Mutating a minibinder against a putative acetyltransferase from Photobacterium

The binder covered a mixed surface on its target, a putative acetyltransferase from Photobacterium: helices bearing charged and nonpolar side chains, strands with aromatic rings, and largely polar loops. All structures and outcomes described here were computed, and none was measured in the laboratory.

Target sequence: MITIKPAQSIDQNAIAQLHATSWQAVYAGLLDEQYLSKGVFSERGTIWQHRFSQPSANQRIFVASEQKKLLGFICIYLDQSDAQGTLIENLHVDTGTKGKGVGKALLQHAARVIQAEASHNGAYLEVLSQNVSAQRFYDYFGGNPVLSQQWQAPEGSLVDELVYQWEQIATILER

Starting binder, 79 residues: QLRPYSFEFMELRFIQLAPDIEDPELKERFFEIARERYREFLRRIEGKSPKEARELFEEFLRDLSEEAERLVREGEEAS

Backbone model:
């Protein structure tokens, strides 16, 4: 049985590891090889240590688990943009659990939280232009690509990305 | 269009600016200030040229660095 709960500090290291391995896979061939093999793990550890030790008031983190095994997580920042609403900063699912609906469950849980707690009805995220499967996932949930931009990765490389937007997060729940 | 001011990029910069703030309450206050000013910075660069945005970014980082220094001094005086 898959359960979704607010993340706790004991989840920190598992989240950081999943985040780093996801980046290693997604950015292969796009970012510096030494960064992806080593630096990305240290840096994700630093970011997640910060997010758990110094959380902002608008930060919300949820984990999907089965029998204490982390299957995925989502990190959002409520009302982060006055214009676009809640930032969905991260949504990552363990590759070994694809097809179990973990990504849907996490996204819809976040949508319910936004609906209950945010002032703005919308949400947005940034996704790699090359990550077609993620784009298809967001398309399915009614997201719209509204902007093309280049993102500067932490090691300095430029990567093409799209900004996806939901004007109404209720659309996520109707799928 | 180049977007070097993403949330995570700036988060790493805030972490790098705060290493000498040892008091947990002052560190929390620094990050609260940084997040508020980051939202304001994003509003200020809306519609600006890349050159204008870079100038505002440099000002923003300079002001935050000064804030971090003030909080370090505050923590030292309280100890």

The binder's first helix set F7 against target Y77, Q80, L87 and E89, while its E8 and E11 formed salt bridges with target R44 and R51. Its second helix reached target H50, Q54, S56 and D82. Each step mutated the template, meaning the best design so far, and was judged against it.

1. The variant with K to N at position 27 and R to N at position 39, modelled with the target, was seemingly a far weaker binder. In the template's second helix, K27 had rested against target Q54, and R39 had formed a salt bridge with target D82. The variant could not be placed reliably. Short, neutral asparagines may have lacked the reach or charge for these contacts, but neither mutation was tested alone.

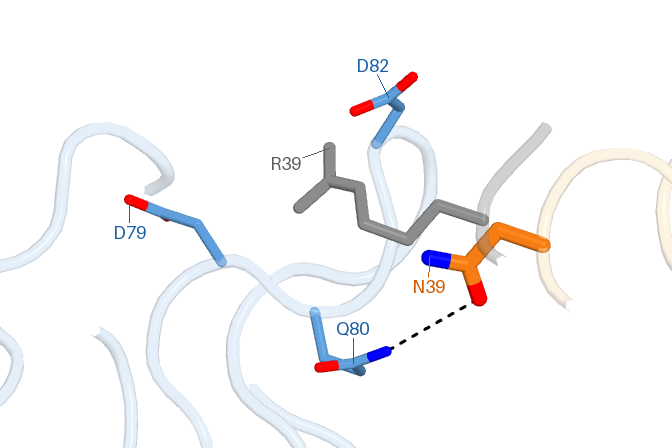
R to N at position 39 near target D79, Q80 and D82, with the old side chain gray, the new one orange and target residues blue. In every panel, a dashed line is a polar contact in that particular model; the text goes by what most predictions agree on, which may be fewer bonds.

2. E to K at position 11 was predicted to make the binder far less sticky toward the target. E11, in the first helix, had lain against target H50 and R51, pairing with the arginine's charge. With lysine, no dependable binding arrangement emerged, plausibly because attraction to R51 had turned into repulsion.

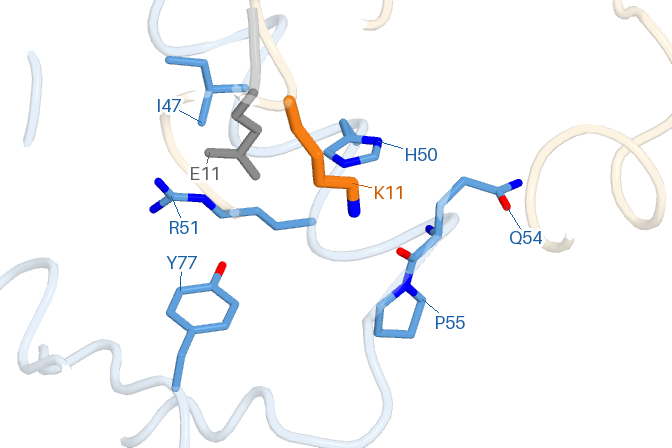
E to K at position 11, laid onto the template's pose, near target I47, H50, R51 and Y77.

3. D to E at position 63: essentially no change in predicted binding. Neither side chain made lasting contact with the target from this site in the third helix, so the extra methylene presumably had nothing to act on. The starting design remained the template.

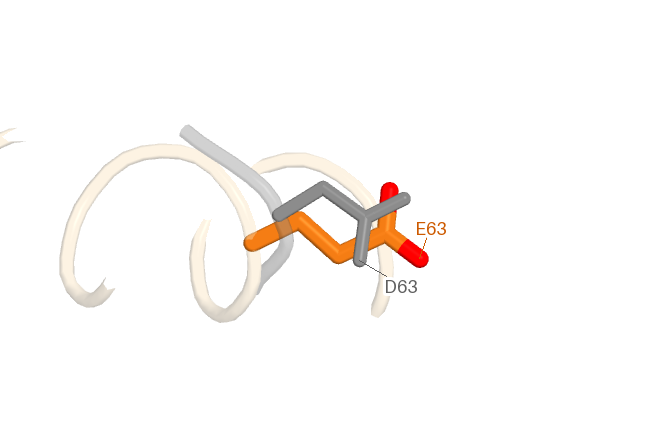
D to E at position 63, with no target residue close enough to draw.

4. The variant with F to T at position 9 and D to N at position 23 appeared a stronger binder in the modelled complex. In the first helix, F9 had grazed target Q152, and T9 grazed both W151 and Q152. Loop position 23 had no persistent contact before or after. Elsewhere, binder L2 came to rest on target Q150. These small differences did not clearly explain the gain or assign it to either mutation. Both entered the template.

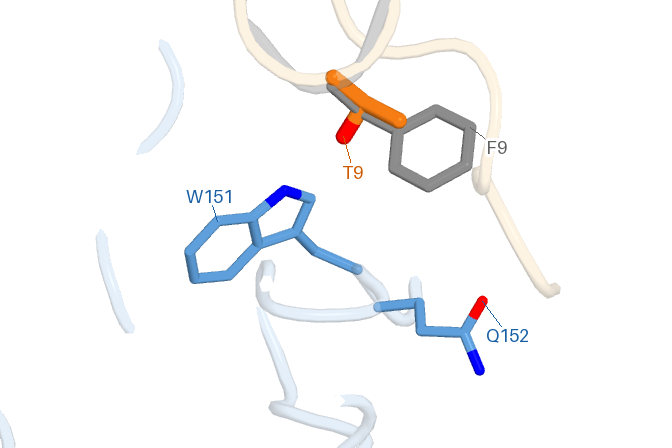
F to T at position 9, beside target W151 and Q152.

5. I to S at position 15 and R to K at position 35 rendered the binder far less sticky in the prediction. Binder I15 had covered target T46 and H50, while R35, in the second helix, had touched target S56 and hydrogen-bonded to the backbone of Q54. The variant's placement was uncertain. Serine offers little nonpolar surface and lysine lacks arginine's hydrogen-bonding geometry, so either mutation could have contributed. Neither was kept.

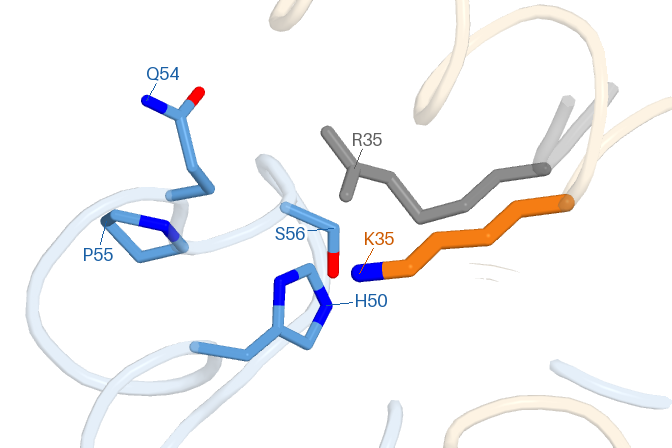
R to K at position 35, near target H50, Q54 and S56.

6. R to Y at position 35 with E to R at position 46: a better predicted binder. Y35 stayed against target S56 but traded the backbone hydrogen bond at target Q54 for one to H50. In a binder loop, where E46 had made no lasting contact, R46 took over the salt bridge to target D82 from binder R43. Binder K27 regained contact with target Q54, and binder R39 met target Q80. The tyrosine's hydrogen bond and the reversed charge near an acidic loop were both plausible contributors, and the pair joined the template together.

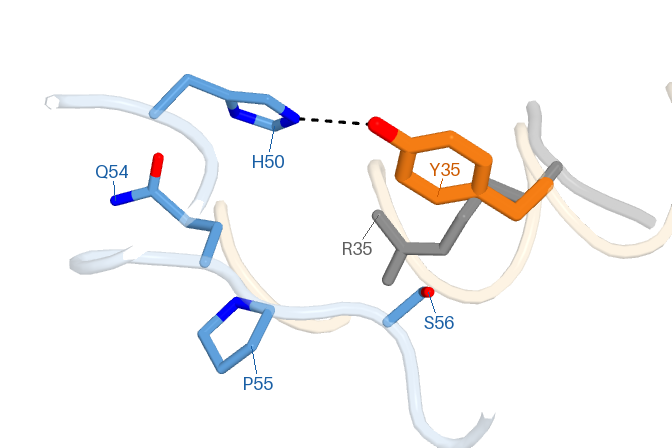
R to Y at position 35, near target H50, Q54 and S56.

7. The variant with L to N at position 2 and E to D at position 8, once modelled, seemed no different as a binder. L2 had brushed target Q150, Q152 and L158, whereas N2 held no steady contact. In the first helix, E8 had leaned on target W23 and I47 and paired with R44, close to the like charges of E43 and E89. D8 lost that packing but paired with both target R44 and R51, still near E89. The template was unchanged.

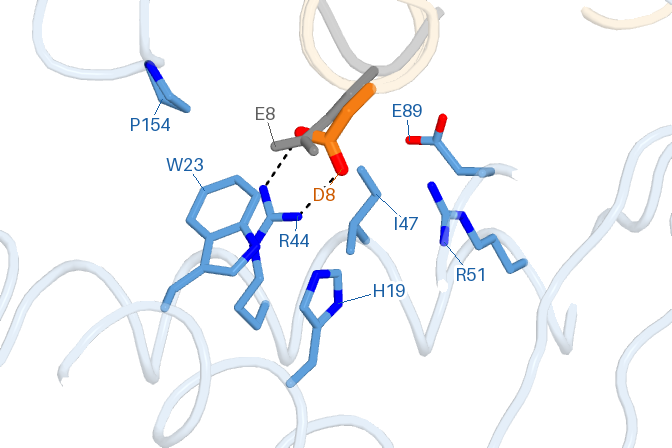
E to D at position 8, among target W23, R44, I47, R51 and E89.

8. E to D at position 8, alone, left the modelled binder about as sticky as before. The shorter acid again gave up packing on target W23 and I47 and added a salt bridge to R51, while binder T9 gained a hydrogen bond to target W151. Losses and gains apparently balanced, and the template kept E8.

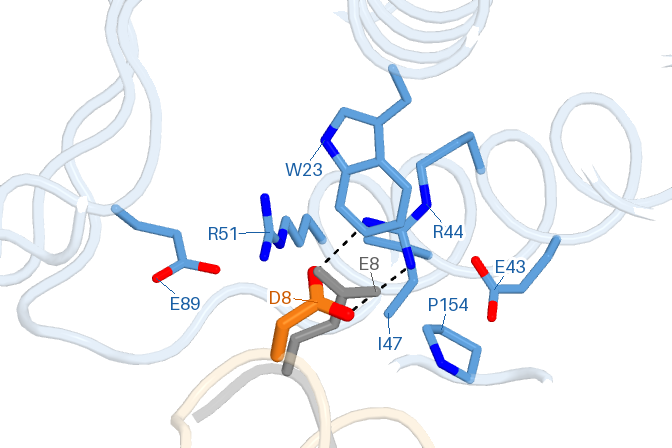
E to D at position 8, with target W23, E43, R44, I47 and R51.

9. S to R at position 6: no appreciable change in computed binding. S6, in the loop before the first helix, had hydrogen-bonded to target W151. R6 instead lay against target W151 and E126 and formed salt bridges with E126 and E161, while binder T9 hydrogen-bonded to W151. The cost of ordering and desolvating a long, charged side chain may have cancelled the benefit. S6 stayed.

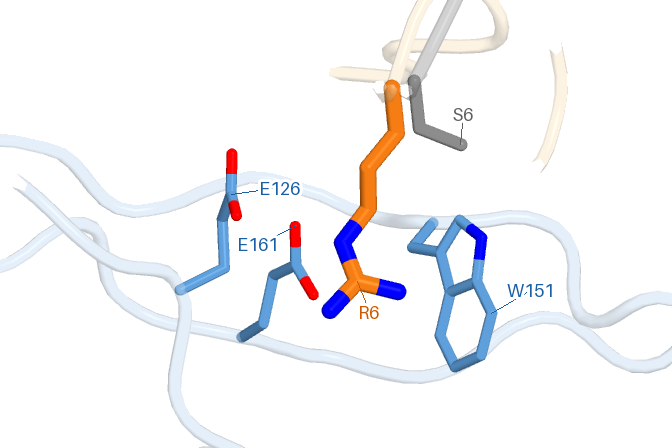
S to R at position 6, near target E126, W151 and E161.

10. The variant with only L to N at position 2 seemed, in the model, to bind much as the template did. Leucine's glancing contacts with target Q150, Q152 and L158 shrank to a light touch on Q150. This loop side chain evidently contributed little, in keeping with step 7, and the mutation was not retained.

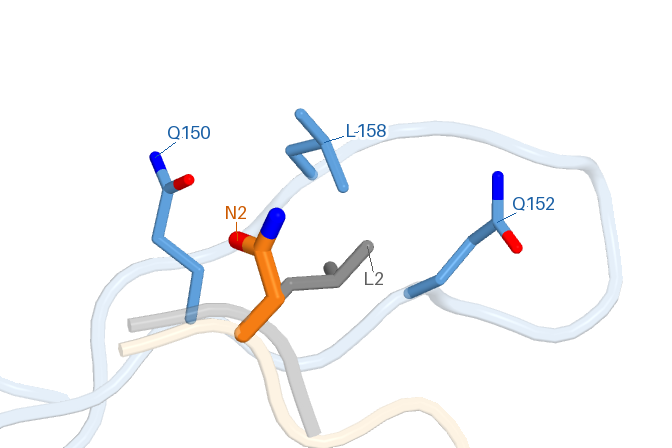
L to N at position 2, near target Q150, Q152 and L158.

11. E to D at position 8 and Y to D at position 35 were predicted to make the binder far less sticky. D8 paired with target R44 and R51 as before, but D35 lost the hydrogen bond to target H50 and only skimmed S56 and Q80. Binder R39 left target Q80, and the salt bridge to target D82 passed from binder R46 back to R43. Since D8 alone had been neutral, D35 was the likely cause, perhaps being too short and ill suited to the nearby acidic loop. The template stood.

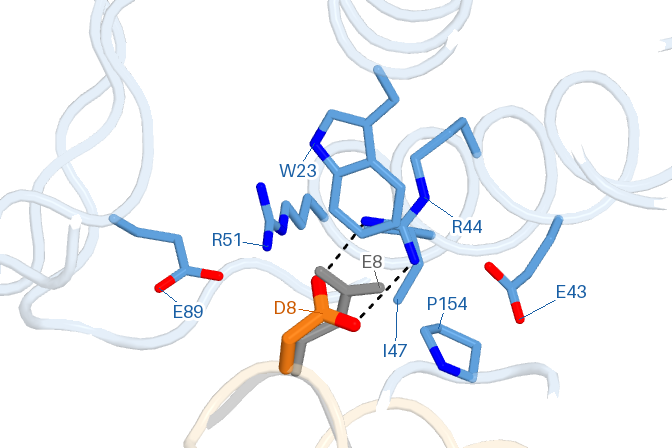
E to D at position 8, surrounded by target W23, R44, R51 and E89.

12. S to R at position 6 with Y to D at position 35: a worse predicted binder. R6 again bridged to target E126 and E161, but D35 held neither of tyrosine's contacts with target H50 and S56. Binder K27 lost target Q54, and binder R46 lost its salt bridge to target D82. As R6 alone had been neutral, suspicion again fell on D35, and the pair was dropped.

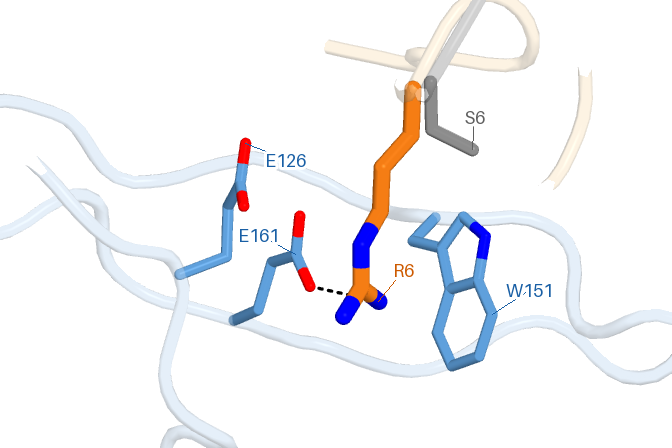
S to R at position 6, alongside target E126, W151 and E161.

13. The variant with E to L at position 8 and E to H at position 11, modelled with the target, seemed a far weaker binder. Both first-helix acids that had paired with target R44 and R51 were gone, and no trustworthy placement was found. Losing those charge pairs was a plausible cause, although the share of each mutation was unknown. Both were discarded.

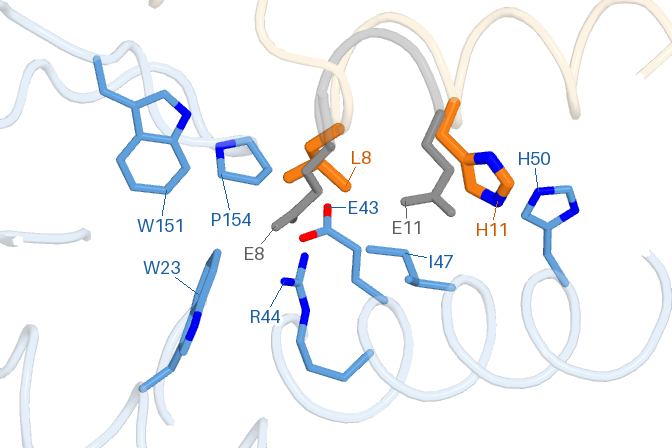
E to L at position 8 and E to H at position 11, laid onto the template's pose, near target W23, R44, I47 and H50.

14. E to Q at position 11 and F to Y at position 31 made the binder neither noticeably more nor less sticky in the prediction. Q11 replaced the salt bridge to target R51 with hydrogen bonds to R51 and Y77. In the second helix, Y31 covered target H50 and Q54 as F31 had, and binder R43 regained its salt bridge to target D82. Set beside step 2, this suggested that position 11 could accept a neutral amide far more readily than a positive charge. The template did not change.

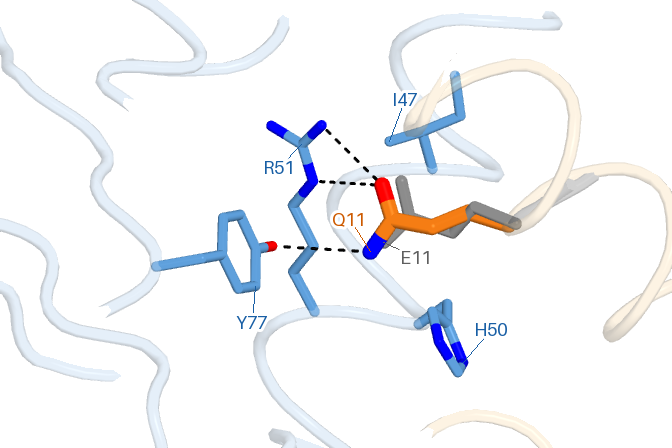
E to Q at position 11, near target I47, H50, R51 and Y77.

15. R to H at position 3: a better binder, as computed. In the N-terminal loop, R3 had rested on target Q149, made a backbone-to-backbone hydrogen bond with Q150 and formed a salt bridge with E126. H3 preserved the first two and lost the salt bridge, so the contacts did not explain the gain. H3 entered the template.

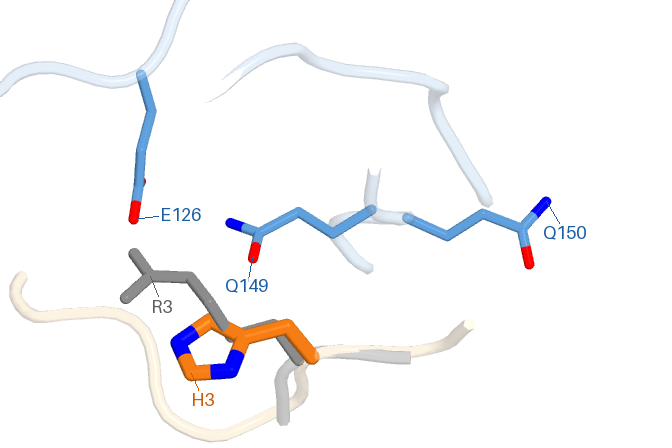
R to H at position 3, near target E126, Q149 and Q150.

16. The variant with E to D at position 8 and R to Q at position 44 seemed no different as a binder when modelled. D8 once more exchanged packing on target W23 and I47 for an added salt bridge to R51. Binder position 44, in the second helix, had no lasting target contact with either side chain. Neither mutation was adopted.

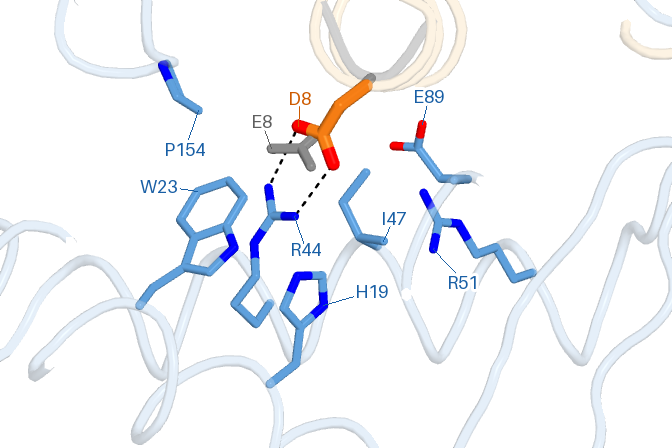
E to D at position 8, near target H19, W23, R44, I47 and R51.

The best design came from step 15. It carried R to H at position 3, F to T at position 9, D to N at position 23, R to Y at position 35 and E to R at position 46. Its interface was modelled with confidence, and its predicted binding was far better than that of the starting design.

Final binder: QLHPYSFETMELRFIQLAPDIENPELKERFFEIAYERYREFLRRIRGKSPKEARELFEEFLRDLSEEAERLVREGEEAS

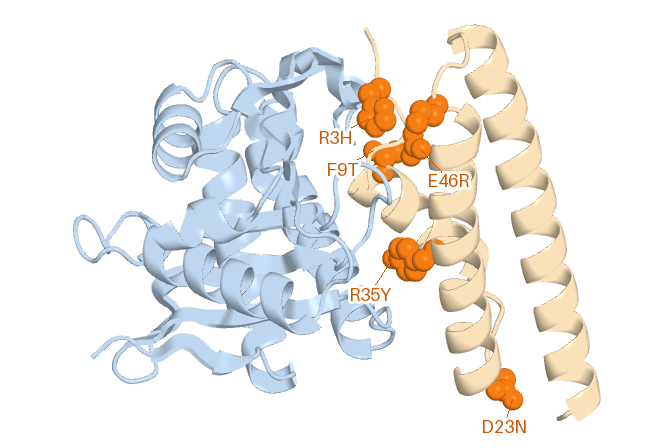
The whole final complex, with the target pale blue, the binder pale orange and side chains that differ from the start as orange spheres.

The predictions favored a first helix with acids facing the target's arginines: E or D at position 8 for R44, and E at position 11 for R51, although Q was tolerated there alongside Y31. Binder F7, L12 and I15 supplied the surrounding nonpolar packing, but none was varied alone. Further along, they favored an aromatic ring at position 31 against target H50 and Q54, and the combination of binder Y35, hydrogen-bonded to target H50, with binder R46, paired with target D82. At position 3, histidine was preferred to arginine, with the backbone bonded to target Q150.

The predictions argued against lysine at position 11, aspartate at position 35 and removing the acids at positions 8 and 11 together. They also disfavored N27 with N39, and S15 with K35. Extra salt bridges from positions 6 and 8 brought no predicted gain.